Student: The target is thiamine pyrophosphokinase from Sphingobacterium, and the binder is a three-helix minibinder.
Target sequence: MSSHHIVRENQEPALLVEDFAALSEEYLGQLLEWSPTIITSLENLDYFLTRDIKVDILYGVEKISEAQEEIKYLPRTANFWKDTLAYLVENKYKAVNIMAHALQEDFLIAAEAINSVVFVKNVRYVIVRSRYEKWKTAGQKMFIDPAQVKSFNGLKYISDTIFEVEQEGFVHIEMNSDKFIFVGEEI
Starting binder, our first reference: SEREAIYRFYHQKKREFMAKYGRGSTKARRRRFFNDTFAEIRRRWPGASDDLLADVRAYMKEDMFR

Predicted complex (target, then binder):
Amino acid sequence: MSSHHIVRENQEPALLVEDFAALSEEYLGQLLEWSPTIITSLENLDYFLTRDIKVDILYGVEKISEAQEEIKYLPRTANFWKDTLAYLVENKYKAVNIMAHALQEDFLIAAEAINSVVFVKNVRYVIVRSRYEKWKTAGQKMFIDPAQVKSFNGLKYISDTIFEVEQEGFVHIEMNSDKFIFVGEEI
Amino acid sequence: SEREAIYRFYHQKKREFMAKYGRGSTKARRRRFFNDTFAEIRRRWPGASDDLLADVRAYMKEDMFR
């Protein structure tokens, strides 16, 4: 018997779905291969049903029937983001993928408790503080509020929030503070 | 550096994989690619520290599957 215990996480990153336009069907399919716990609202349910994708939790609606005991219902107390992220943290999820219409302050607030990746309009946002380092391919776009950036290497500033990777290799970004911010990556 | 060489190798192998299978690759193919590539990294850089290899593995997992 091994001298230390392996702690097994029984759950892959959860998937919170507000907006299907956040990702292409192909990319969404890749996320679904891990059989994530899926939380969405009633208006999105038909999308999953027509594709034979089981939804685990419906937000903000009453239980429809006992024949749907496999579906859990999460009551509305504040809003979709606050309530679903609190649920995930309370149920000890370590990570979440979020398909959203827009970036939200609630994602930054939750970042201390749960590792979040947010997809908006085909951009992958990670939530970081202090610094960012990642291997990138030349010509890839990145989206960062330049007011939050103290220094950067491996990138060229273009305009607004748009940076471009100069050459294949590590990109380094040092932030002005330790607060959580979004760093967007073109996908 | 050793770290840069490993990351460059991984991304070269990923480009080859994506050229062959595209974004429509199955979970099984991606898991096989992940396992084979990480095993090859260990063979090519046998002196790499456990900390470096753990970082590389975590990076590859996020890059391939998230």
The structures and the direction of every binding change here are computed predictions, unconfirmed by measurement. Take asparagine in place of Arg30, in the binder's second helix. Does it leave the predicted affinity intact?

Tutor: Yes, predicted affinity is essentially intact, so the reference stays. Arg30 lies against the target's Gln30, and Asn30 has no steady contact with the target. The shorter side chain probably gives up only a marginal contact.

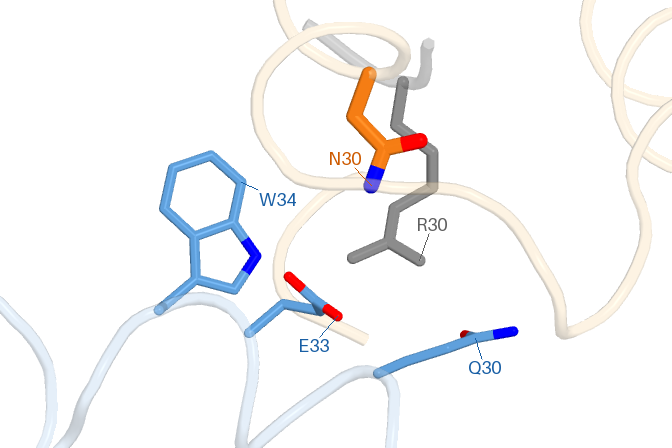
Asparagine in place of Arg30, with the target's Gln30, Glu33 and Trp34; the old side chain is gray, the new one orange and the target's residues blue. In every panel, a dashed line is a polar contact in that particular model; the text counts only contacts that most of the models share.

Student: Next is a double mutant: asparagine in place of Arg8 in the first helix, and tryptophan in place of Phe65 in the third. Which is predicted to bind more tightly, the mutant or the reference?

Tutor: Neither; they look equivalent, and the reference stays. Asn8 still touches the target's Trp135, as Arg8 does, and Trp65 still lies against the target's Trp34, as Phe65 does. The binder's Arg23 also gains a hydrogen bond to the target's Gln30. Keeping an aromatic ring at 65 may be why little changes there, though the pair can't be separated.

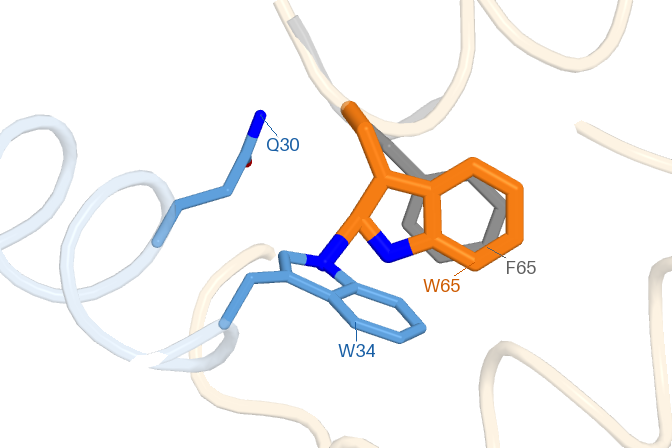
Tryptophan in place of Phe65, from the double mutant, with the target's Gln30 and Trp34.

Student: Now phenylalanine in place of Arg3 in the first helix, together with glycine in place of Lys27 in the second. What happens to predicted affinity?

Tutor: It holds about steady, and neither substitution is carried forward. Arg3 forms a salt bridge with the target's Glu133 and rests on its Phe170; Phe3 keeps only the Phe170 contact. Lys27 sits against the target's Glu33 and Trp34, while Gly27 has just a faint contact with Glu33. Elsewhere, the binder's His11 reaches the target's Thr137, and its Arg31 gains a salt bridge with Glu33. Those gains may offset the losses.

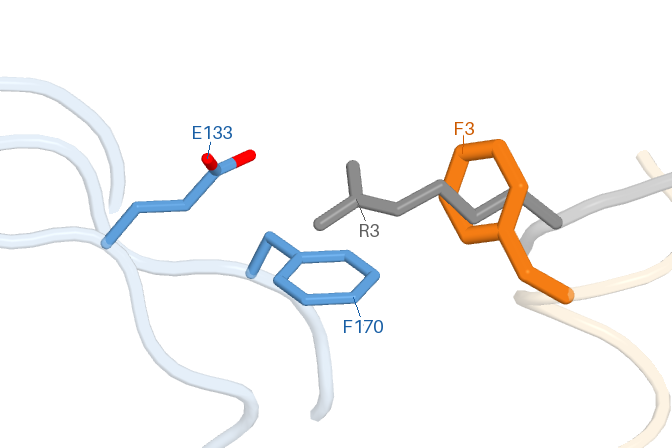
Phenylalanine in place of Arg3, from the double mutant, with the target's Glu133 and Phe170.

Student: What about phenylalanine in place of Arg3 alone, with Lys27 kept? Is that predicted to be a weaker binder?

Tutor: Yes, much weaker, so Arg3 stays. The model doesn't settle on a trustworthy arrangement, so there are no new contacts to read. Phenylalanine has no charge to pair with the target's Glu133, which may matter. That doesn't explain why the same substitution is tolerated alongside Gly27, so the lesson at position 3 carries some doubt.

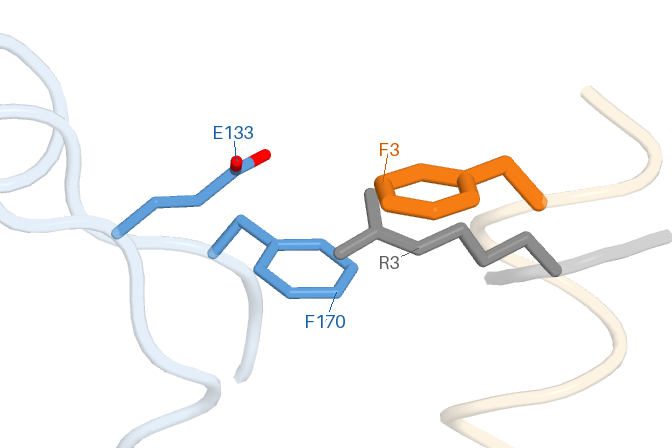
Phenylalanine in place of Arg3 as a single substitution, with the target's Glu133 and Phe170.

Student: Let's move one helical turn along, to valine in place of Tyr7. Does predicted affinity survive?

Tutor: No, it drops sharply, and Tyr7 stays. In the reference, Tyr7 lies against two aromatic residues of the target, Trp135 and Phe170. The valine mutant again yields no dependable pose. Valine is smaller and has no ring, so it probably covers those two residues poorly.

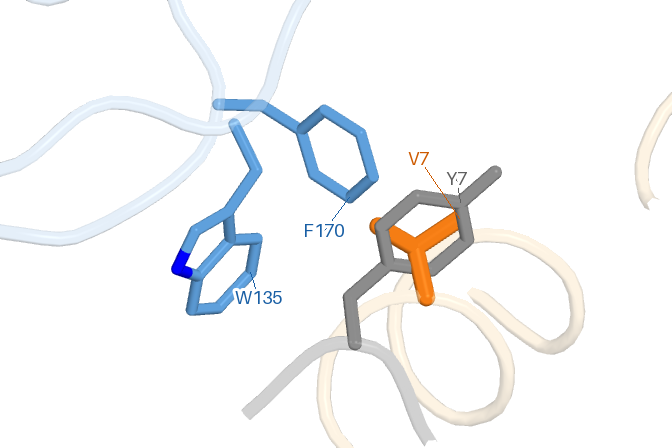
Valine in place of Tyr7, with the target's Trp135 and Phe170.

Student: Methionine in place of Tyr7 is longer than valine. Which does the prediction favor, this mutant or the reference?

Tutor: The reference, by a plain margin. Met7 does reach both Trp135 and Phe170 on the target, so the contact list alone doesn't show the loss. A likely reason is that methionine, though large enough, lacks an aromatic ring.

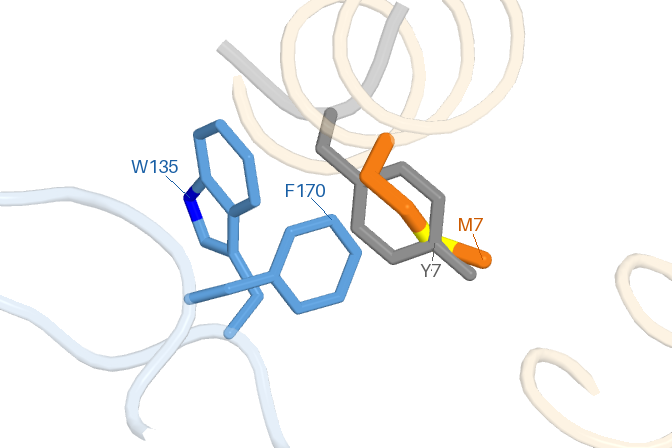
Methionine in place of Tyr7, with the target's Trp135 and Phe170.

Student: How does predicted affinity respond to serine in place of Arg23, in the loop between the first two helices?

Tutor: It stays about level, and the reference is unchanged. Arg23 touches the target's Glu26 and hydrogen-bonds to it through its own backbone. Ser23 keeps neither contact. This edge of the interface seems to contribute little.

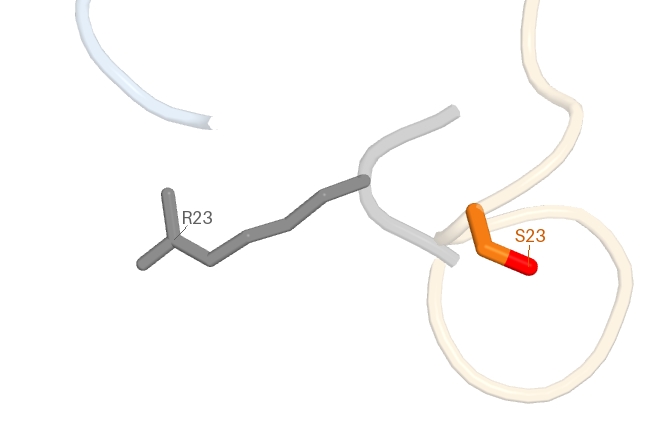
Serine in place of Arg23, with the old binder laid onto the new pose; no target residue is close enough to be drawn.

Student: And alanine in place of Arg8, this time on its own? Would it make a weaker binder?

Tutor: Not weaker, just equivalent by prediction, so Arg8 stays. Even the small Ala8 still touches the target's Trp135. Arginine's length and charge seem to add little here, at least in this reference.

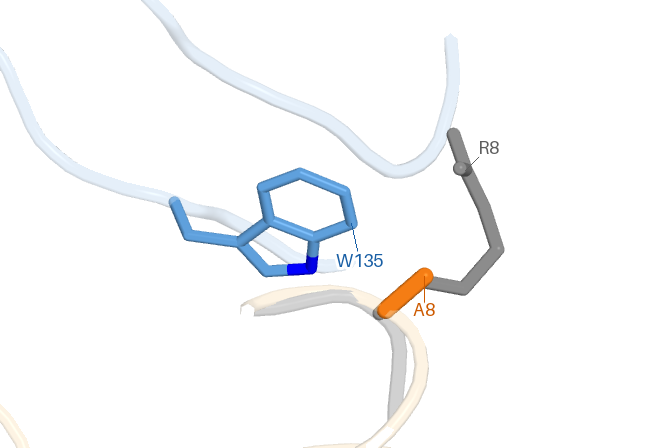
Alanine in place of Arg8, with the target's Trp135.

Student: Here is a pair that keeps both charges: lysine in place of Arg3 in the first helix, and aspartate in place of Glu62 in the third. Is predicted affinity left as it was?

Tutor: No, it increases plainly, and this mutant becomes the reference, carrying Lys3 and Asp62. Lys3 keeps the salt bridge with the target's Glu133 and the contact with Phe170. Asp62 keeps the salt bridge with the target's Arg124. The contacts are the same in kind, so they don't explain the gain, and neither substitution can be credited alone.

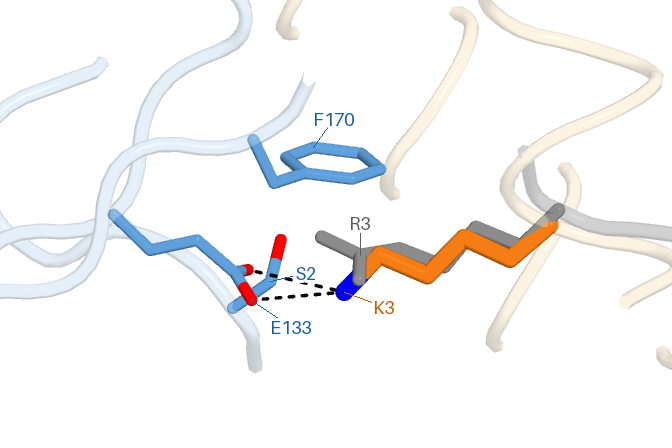
Lysine in place of Arg3, from the double mutant, with the target's Ser2, Glu133 and Phe170.

Student: On that new reference, try phenylalanine in place of Lys27 in the second helix. Which binds more tightly in the prediction?

Tutor: The Phe27 mutant, plainly, and it becomes the reference. Lys27 lies against the target's Trp34; Phe27 covers both Trp34 and Glu33. An aromatic ring probably suits Trp34 better than a charged chain. Elsewhere, the binder's Tyr59 now touches Trp135, Lys61 forms a salt bridge with Glu12, and Asp62 adds one with Lys134.

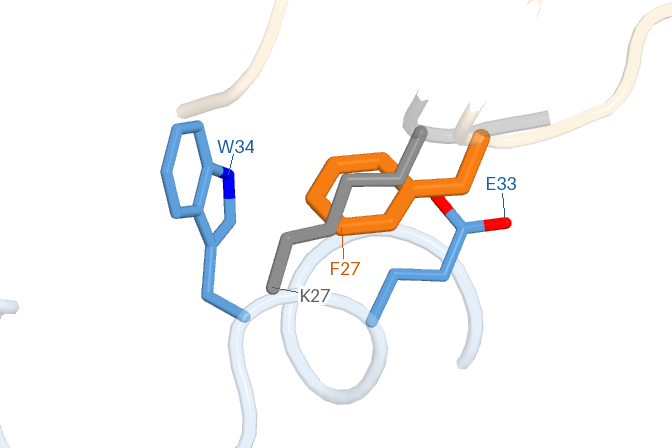
Phenylalanine in place of Lys27, with the target's Glu33 and Trp34.

Student: Now phenylalanine in place of Arg8 and tyrosine in place of Phe65, together. Where does predicted affinity go?

Tutor: It falls plainly, so both are dropped. Phe8 touches the target's Trp135 and also Glu168, and Tyr65 still lies against Trp34. With no contact lost at either position, the list doesn't explain the result. One possibility is that an uncharged ring is a poor neighbor for Glu168, but the two substitutions aren't separated.

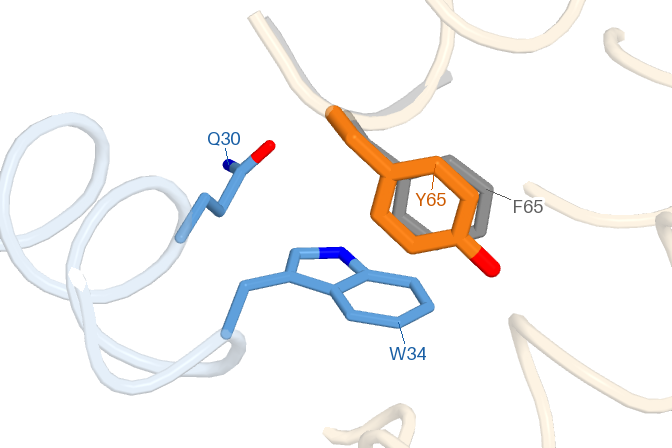
Tyrosine in place of Phe65, from the double mutant, with the target's Gln30 and Trp34.

Student: Back to position 3, with tyrosine in place of Lys3. Is this mutant a weaker binder by prediction?

Tutor: Yes, plainly weaker, and Lys3 stays. Tyr3 still rests on the target's Phe170 but loses the salt bridge with Glu133. The binder's Arg23 gains a salt bridge with Glu26, which apparently doesn't compensate. The missing positive charge is the likely reason.

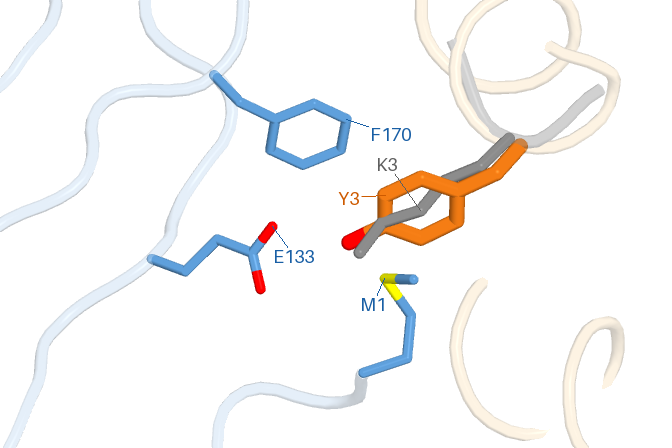
Tyrosine in place of Lys3, with the target's Met1, Glu133 and Phe170.

Student: What if two acids go at once: glutamine in place of Glu4 in the first helix, and threonine in place of Asp62 in the third? Does predicted affinity hold?

Tutor: No, it drops severely, and both acids stay. Glu4 lies against the target's Trp135 and Phe170, but Gln4 touches only Phe170. Asp62 has salt bridges with Arg124 and Lys134, whereas Thr62 has only a slight contact with Arg124. The binder's Arg66 also loses some contacts. Losing the negative charge facing two basic residues probably hurts, though the pair can't be untangled.

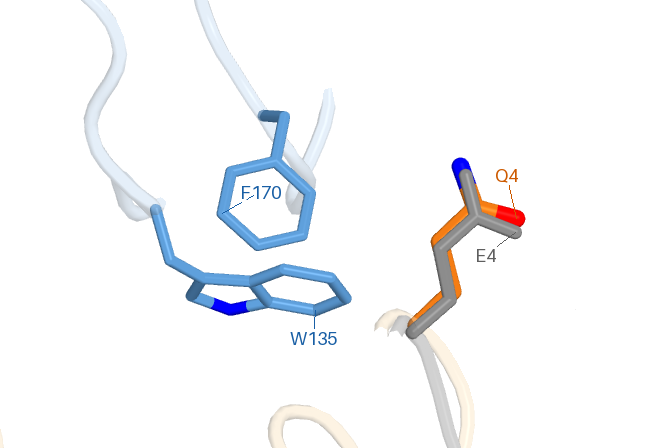
Glutamine in place of Glu4, from the double mutant, with the target's Trp135 and Phe170.

Student: Next, phenylalanine in place of Tyr7, paired with arginine in place of Lys61 in the third helix. Which comes out ahead?

Tutor: The reference does, plainly. Phe7 still covers the target's Trp135 and Phe170. Arg61 keeps the salt bridge with Glu12 but loses Lys61's contact with Trp34. Phenylalanine lacks tyrosine's hydroxyl, which may matter, but the cost could come from either position.

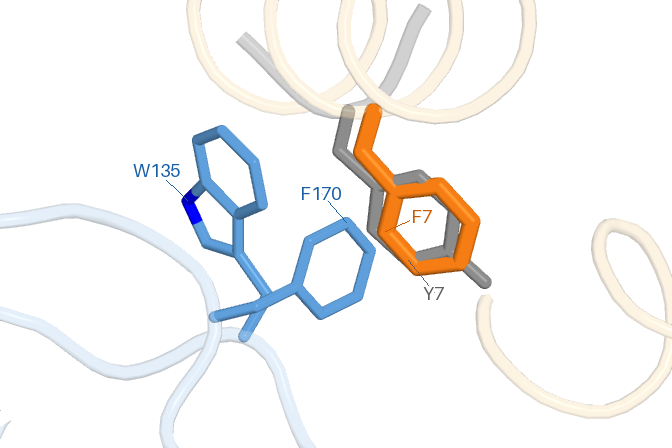
Phenylalanine in place of Tyr7, from the double mutant, with the target's Trp135 and Phe170.

Student: Then a larger ring, tryptophan in place of Tyr7. What is the predicted effect?

Tutor: Predicted affinity falls plainly, and Tyr7 stays. Trp7 still touches the target's Trp135 and Phe170, but neighbors suffer: the binder's Glu4 loses Phe170, and its Tyr59 loses both its contact with Trp135 and its hydrogen bond to that residue's backbone. The bulkier side chain may disturb what surrounds it.

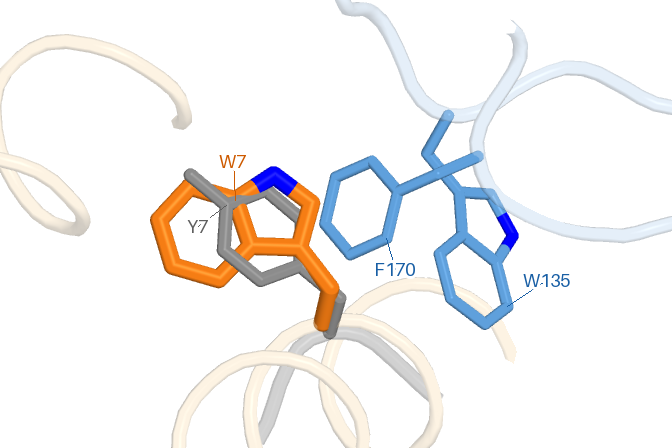
Tryptophan in place of Tyr7, with the target's Trp135 and Phe170.

Student: Consider histidine in place of Tyr59 in the third helix. Does it make the binder weaker?

Tutor: Not weaker; stronger by prediction, and plainly so. His59 joins the reference. This is surprising, because Tyr59 touches the target's Lys134 and Trp135 and hydrogen-bonds to the backbone of Trp135, while His59 has only a faint contact with Trp135. Meanwhile the binder's Arg8 gains a salt bridge with Glu168. That may help, but the contacts don't fully account for the gain.

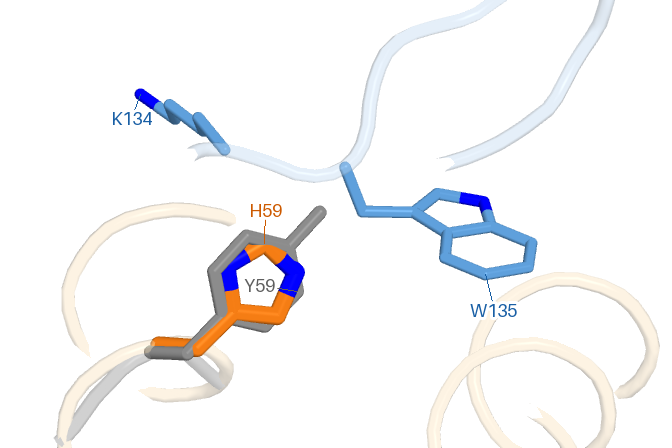
Histidine in place of Tyr59, with the target's Lys134 and Trp135.

Student: So where does the design end up?

Tutor: The best design carries Lys3, Phe27, His59 and Asp62, and is predicted to bind far better than the start.
Best design: SEKEAIYRFYHQKKREFMAKYGRGSTFARRRRFFNDTFAEIRRRWPGASDDLLADVRAHMKDDMFR

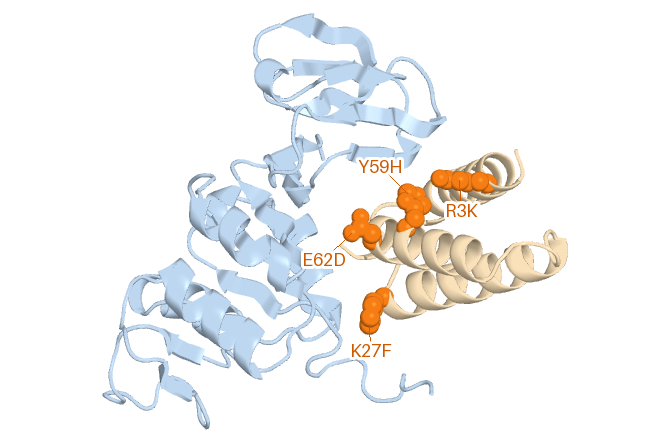
The whole predicted complex, with the target pale blue, the binder pale orange, and the side chains that differ from the start as orange spheres.

Student: What does this target want from a binder?

Tutor: The predictions favor matching three features.

First, the target's Trp135 and Phe170 want tyrosine at position 7. Valine, methionine and tryptophan all rank lower there, as does phenylalanine, though that was tested only alongside another change. Glu4 shares this patch.

Second, charges should be answered. Position 3 favors a basic side chain facing Glu133; avoid tyrosine, and be wary of phenylalanine, which was tolerated only with Gly27. Position 62 favors an acid facing Arg124 and Lys134, though its loss was tested only together with a change at Glu4.

Third, Trp34 favors phenylalanine at position 27. Position 65 also looks aromatic, with the evidence coming only from paired changes.

Positions 23 and 30 tolerated smaller side chains in the starting design, as did position 8. Even so, Arg8 later pairs with Glu168, so keeping it is sensible. Histidine at 59 is favored for reasons the contacts leave partly open. Arg66 makes many contacts but was never varied, so its importance is only suggested.